Designing a nanobody against YrbL

The target is the PhoP regulatory network protein YrbL from Pasteurella skyensis.

Target sequence: MIYLNNDLFIAQGSRRKCYQHPEDPNICIKIELEDKIRCENRRESRYINKWSDLDLIPISPPIRWIETNLGRGLAFQLIRDYSGEISKGIISYYNQSTINHQVLNNDLNIFKEKILKMPIPVRDLALSNVVYQRLTPNTGRFIIIDGIGKPTFITIKSHTRKKLLESFNNHFPDFT

Starting nanobody, numbered sequentially along the chain: EVQLVESGGGLVQAGGSLRLSCVASGILTNNNVLAWYRQPPGNERDWVATIYRDDTHYADSVKGRFTVSRDNAKNTLYLQMNSLEPEDTATYYCWDVRRGIWGQGTLVTVSS

This is the structural model for those sequences.
Amino acid sequence: MIYLNNDLFIAQGSRRKCYQHPEDPNICIKIELEDKIRCENRRESRYINKWSDLDLIPISPPIRWIETNLGRGLAFQLIRDYSGEISKGIISYYNQSTINHQVLNNDLNIFKEKILKMPIPVRDLALSNVVYQRLTPNTGRFIIIDGIGKPTFITIKSHTRKKLLESFNNHFPDFT
Amino acid sequence: EVQLVESGGGLVQAGGSLRLSCVASGILTNNNVLAWYRQPPGNERDWVATIYRDDTHYADSVKGRFTVSRDNAKNTLYLQMNSLEPEDTATYYCWDVRRGIWGQGTLVTVSS
Repeated sequence: MIYLNNDLFIAQGSRRKCYQHPEDPNICIKIELEDKIRCENRRESRYINKWSDLDLIPISPPIRWIETNLGRGLAFQLIRDYSGEISKGIISYYNQSTINHQVLNNDLNIFKEKILKMPIPVRDLALSNVVYQRLTPNTGRFIIIDGIGKPTFITIKSHTRKKLLESFNNHFPDFT
Repeated sequence: EVQLVESGGGLVQAGGSLRLSCVASGILTNNNVLAWYRQPPGNERDWVATIYRDDTHYADSVKGRFTVSRDNAKNTLYLQMNSLEPEDTATYYCWDVRRGIWGQGTLVTVSS
């Protein structure tokens, strides 16, 4: 049983709280909120051990179930920058001038292409579900940390691909 | 599947030098982003150095004293630590940033 306390708390979304693992800095634990439908962890648990190469599938992978003092949680890879800091959401980079915007736009285009090619269905992407993992001071990659694992596996067709790309472009503006 | 094993830690006098190694069980290529971290006793893990291809980056506290390098043929990451200070006392970890994999650590103690 893993003990979670307030010092390990990272963030709360609409359905889950996210905590750092107390002993493994590569792991975060998602605990479903008691007043919500408890199905997100079950849905995503179907993808345990399905990928590990984030250059191919840019999604933080589920790892295993973990028993905690706050209930049963689902462990995910915690995405950290080269500096050891937890990677920041894409939103924080739209106003920063310290990272070359051409580099960020190139990485965003690479990310779009990965999403369109990967075998894992992704629907209704949101900026709040994407972080930028800095691999060096001048390079990085965008990683999805939430909003996957829908029960329906939809093969990407040209129609679905076009709609996904349109949704992506509407919600993920270029860096200026 | 991929494991990282650090070695080369020990006790050293202030002003001394030490070389740490981190051996990966999988194949290392120039696409790997590899880093050293350290955890001083009772403190959080701090970033030390990162190497990606030919690019190296260092925390301000170690610049000019520490050198990170890699030998892909030996699947090994190195940290050369010179002019060691008591504040460098920590458990040192290697980290494969892209795979999110940490080693078990090697203890370095710098005595005054």

Nothing here was measured: all structures and all effects on binding are a model's predictions.

1. Suppose N31L is introduced into the binder's CDR1. What happens to its binding? It likely improves, and this variant becomes the current lead. Neither the polar asparagine nor the hydrophobic leucine keeps steady contact with the target. Elsewhere, the binder's R98 gains a backbone hydrogen bond to target Q77, but also comes near the like-charged target K114. Any benefit seems indirect, perhaps through how the loops settle.

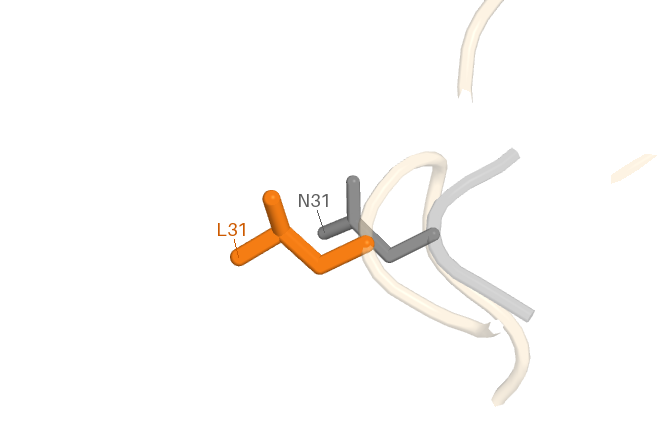
N31L, with no target residue close enough to draw; close-ups show the old side chain in gray, the new one in orange and target residues in blue. Each close-up shows one of several predicted models, with close polar atoms joined by dashes; only those that persist from model to model count as bonds in the text.

2. Should a variant with G100Y, in CDR3, bind worse than the current lead? Yes, it is predicted to bind far worse. The binder's G100 makes a backbone hydrogen bond to target N26, and with tyrosine there the model cannot place the binder reliably. Glycine has no side chain and can bend in ways other residues resist, so this spot may depend on its small size or its flexibility.

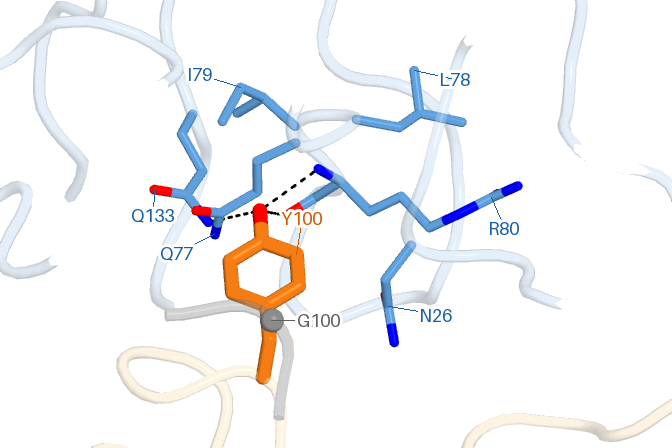
G100Y with target N26, Q77, L78, I79, R80 and Q133.

3. Could T50S, in CDR2, give the binder a tighter hold on the target? No, the predicted hold is looser. The binder's T50 grazes target Y82 and L135, whereas serine brushes only Y82. Serine keeps the hydroxyl but lacks the methyl group, which may help fill the space beside L135. The binder's R98 also moves away from target K114, but relief from that like charge evidently does not make up for the swap.

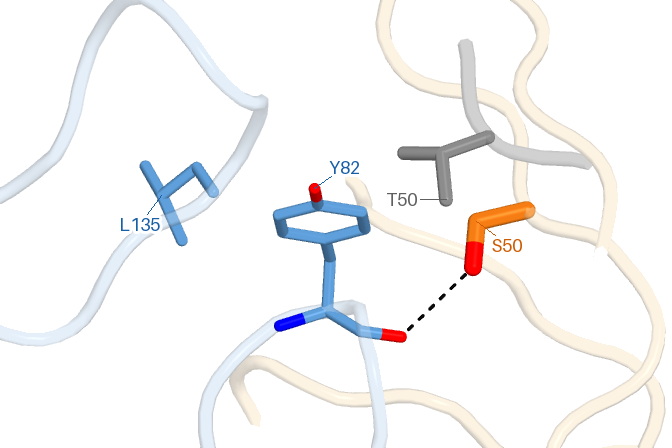
T50S with target Y82 and L135.

4. If the binder receives V33T, in CDR1, what happens to its binding? It probably weakens sharply. The binder's V33 rests against target L135, while the threonine variant has no dependable docked position. The two side chains have nearly the same shape, which points to polarity: a hydroxyl replaces a methyl group beside a leucine side chain that cannot hydrogen bond with it.

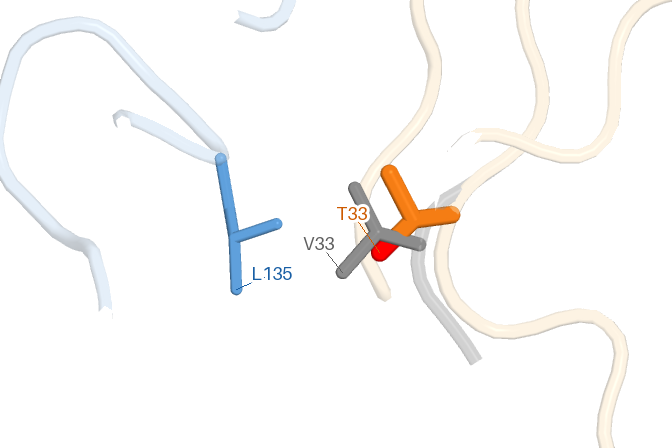
V33T with target L135.

5. Is the Y52K variant, altered in CDR2, a poorer binder than the current lead? Yes, much poorer by prediction. The binder's Y52 lies against target T136, and with lysine the arrangement of the complex becomes uncertain. A flexible, charged chain is probably a poor substitute for the broad, flat face of the tyrosine ring.

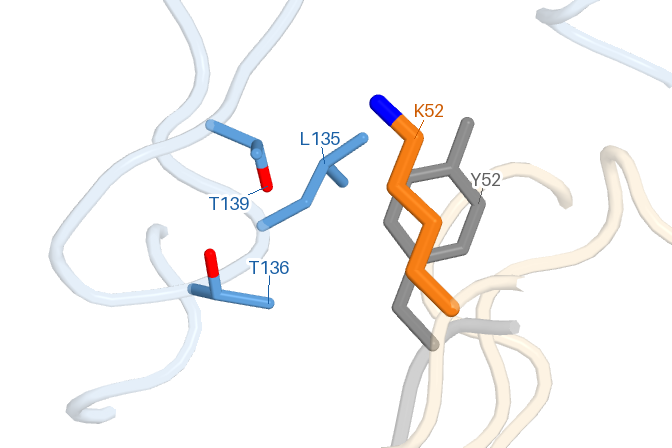
Y52K with target L135, T136 and T139.

6. Might G100V tighten the binder's grip? No, the computed grip is far looser. The lead's CDR3 glycine hydrogen bonds through its backbone to target N26, but the model finds no convincing fit for the valine variant. Valine is much smaller than tyrosine and still fares badly, suggesting that this position has little room for a side chain or needs glycine's backbone freedom.

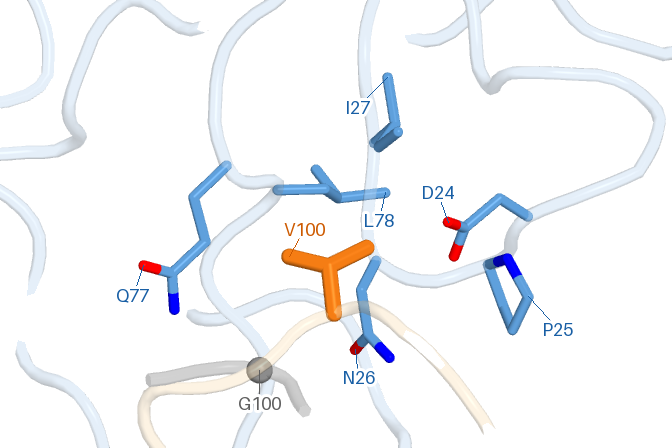
G100V laid onto the earlier design's pose, with target D24, P25, N26, I27, Q77 and L78.

7. Suppose the binder takes V33A. How does its binding respond? It likely strengthens, and the swap joins N31L in the current lead. Alanine touches target L135 just as valine does, and the binder's Y52 now reaches L135 too. The smaller side chain may let the ring settle closer while keeping the patch nonpolar, which threonine would not do.

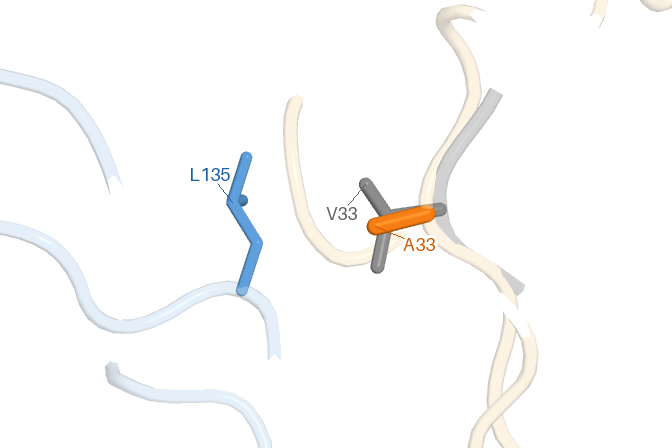
V33A with target L135.

8. Would V97I, in CDR3, leave the binder weaker than the current lead? Yes, it is expected to be far weaker. The binder's V97 nestles against target Y82 and L135 and forms a backbone hydrogen bond with target Q133. With isoleucine, no trustworthy complex emerges. The swap adds only one carbon, so the space is probably already full, and extra bulk could push the backbone away from Q133.

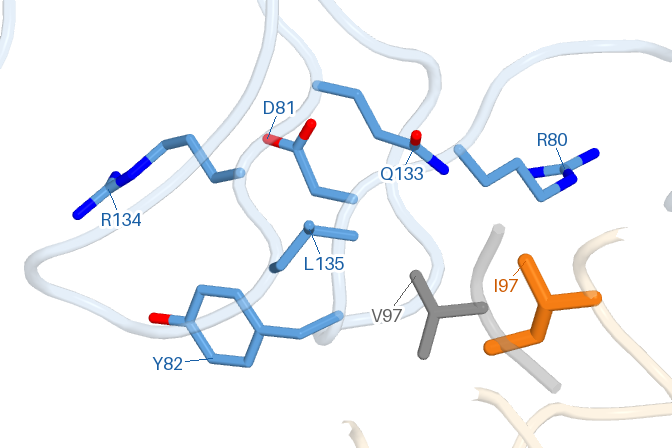
V97I with target R80, D81, Y82, Q133, R134 and L135.

9. Could H57W, in CDR2, fasten the binder more firmly? No, the modelled hold is much looser. The binder's H57 sits against target T136 and P137, whereas the tryptophan variant cannot be docked with confidence. Aromatic rings often stack well on proline, but the double ring may be too large for this site.

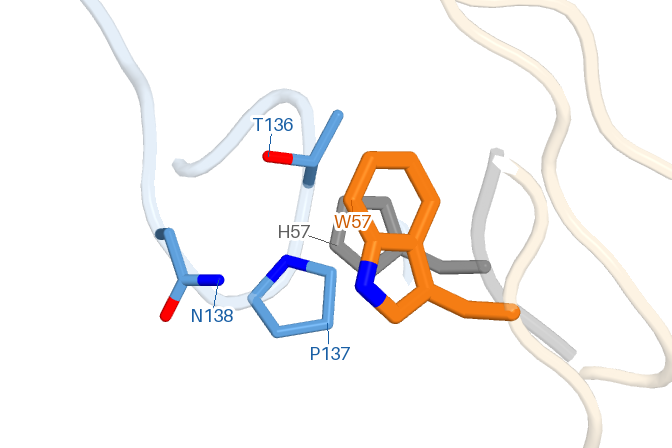
H57W with target T136, P137 and N138.

10. With Y52I in the binder, what becomes of its binding? It probably falls a long way. In the current lead, Y52 covers target L135 as well as T136; with isoleucine, the binder's placement is unclear. Hydrophobicity alone does not seem to be enough, perhaps because a short, branched side chain cannot span both residues as the ring does.

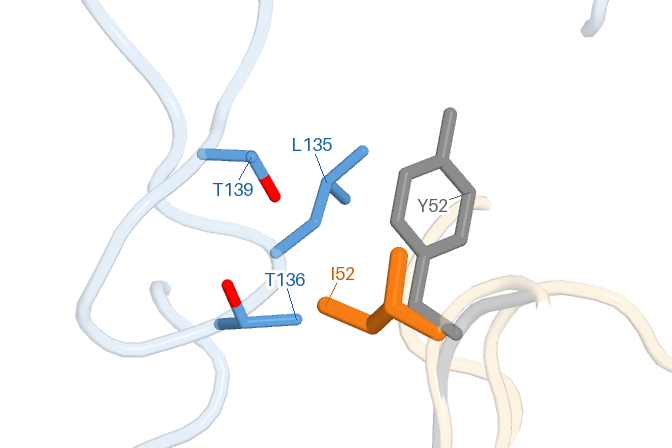
Y52I laid onto the earlier design's pose, with target L135, T136 and T139.

11. Should the A33F variant bind less well than the current lead? Yes, far less well in the prediction. The binder's A33 fits against target L135, and phenylalanine leaves the model without a reliable complex. The ring is nonpolar but probably crowds L135 and the binder's own Y52. Taken with valine and threonine, this suggests that position 33 needs to be both small and nonpolar.

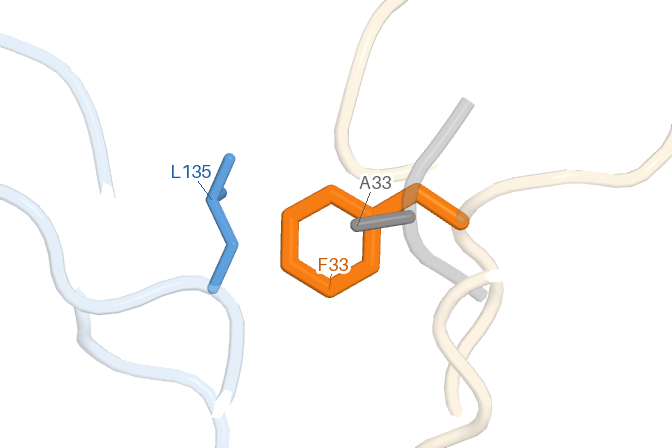
A33F with target L135.

12. Can H57Y give the binder a better grip? No, the expected grip is much weaker. Histidine meets target T136 and P137, but the tyrosine variant settles into no clear binding position. Both larger aromatics fare badly here, so the compact size of histidine, or possibly the placement of its ring nitrogens, seems to matter.

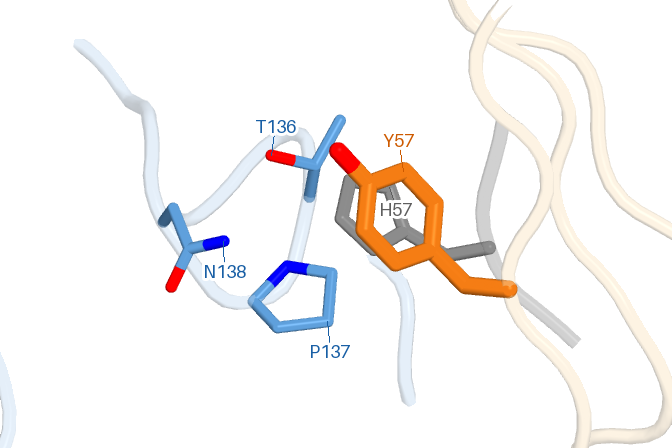
H57Y with target T136, P137 and N138.

13. Suppose Y52W is made in the binder. What happens to its binding? It likely weakens greatly. The tyrosine's packing against target L135 and T136 gives way to a complex the model is unsure of. Tryptophan keeps an aromatic face but is wider and lacks the hydroxyl, so aromatic character alone appears insufficient.

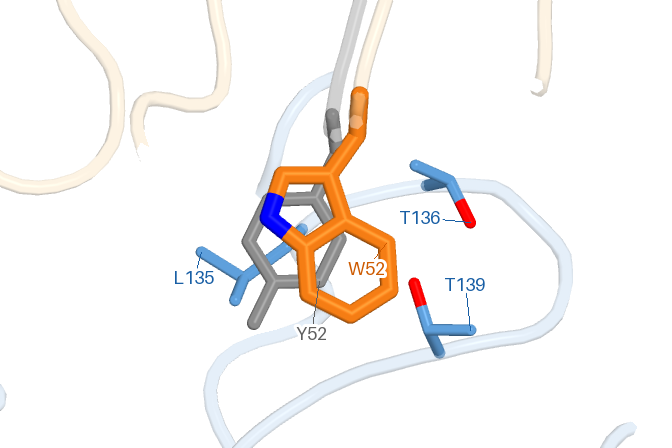
Y52W with target L135, T136 and T139.

14. Should the R98Q variant, altered in CDR3, bind worse than the current lead? No, it is predicted to bind far better and becomes the current lead, retaining N31L and V33A. The binder's R98 forms a salt bridge with target D55, but lies close to the positive target residues K114 and R141. Neutral glutamine keeps the backbone hydrogen bonds to target Q77 and R141 and the packing against L135 and R141, without the repulsion. Its bridge to D55 is gone, and the binder's R99 also stops pairing with D55. Removing the charge conflict apparently outweighs those losses.

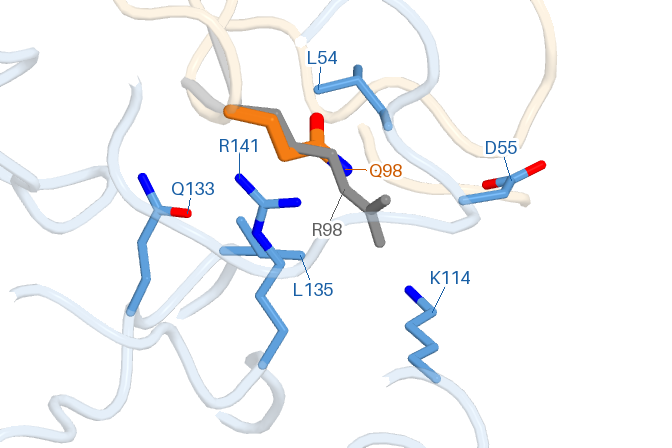
R98Q with target L54, D55, K114, Q133, L135 and R141.

15. Could Y52T give the binder a firmer hold? No, the predicted hold is far looser. The binder's Y52 spans target L135 and T136, and the threonine variant yields no credible docking. Threonine offers a hydroxyl but little reach or surface. With lysine, isoleucine and tryptophan also faring badly, the site seems to need tyrosine's particular shape.

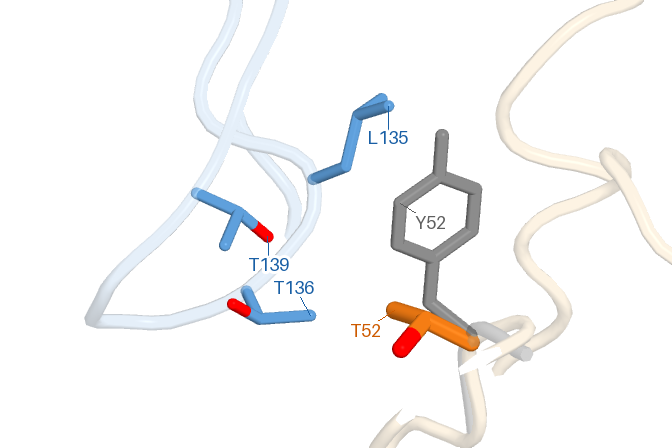
Y52T laid onto the earlier design's pose, with target L135, T136 and T139.

The best design overall carries N31L, V33A and R98Q. It is predicted to bind far better than the starting nanobody, with a confidently modelled interface.

Final sequence: EVQLVESGGGLVQAGGSLRLSCVASGILTNLNALAWYRQPPGNERDWVATIYRDDTHYADSVKGRFTVSRDNAKNTLYLQMNSLEPEDTATYYCWDVQRGIWGQGTLVTVSS

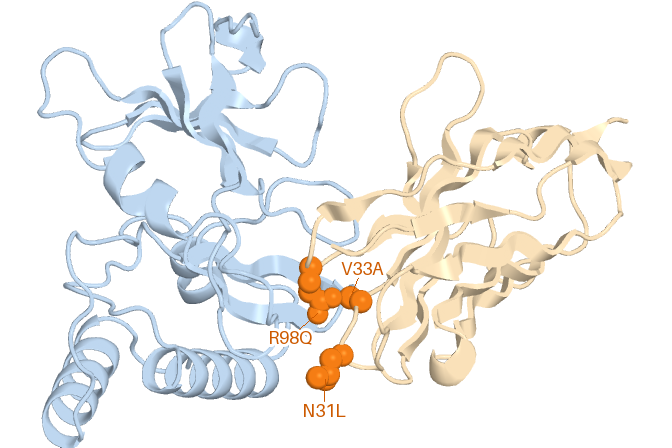
The whole final complex, with the target in pale blue, the binder in pale orange and the side chains that differ from the start as orange spheres.

The predictions favor a close fit around target L135, shared among the binder's A33, Y52, V97 and Q98. They favor a small nonpolar side chain at 33, tyrosine at 52, valine over isoleucine at 97, and neutral glutamine over arginine at 98, near target K114 and R141. Histidine at 57 suits target T136 and P137, and glycine at 100 suits the backbone bond to target N26. Threonine is preferred to serine at 50, and leucine to asparagine at 31, though direct contact does not explain the latter.

Target Y82 is another modelled anchor: the binder's W47, W95 and V97 press against it, while the binder's Y37 hydrogen bonds to the target backbone from Y82 to G84. The binder's W95 also meets target N26, R80 and D81, and its R99 touches target L54. No trial varies Y37, W47, W95 or R99, so their tolerance for change is unknown.

The predictions argue against added bulk at binder positions 33, 57, 97 and 100, a hydroxyl at 33, replacing Y52, and a positive charge at 98, even when it brings a salt bridge.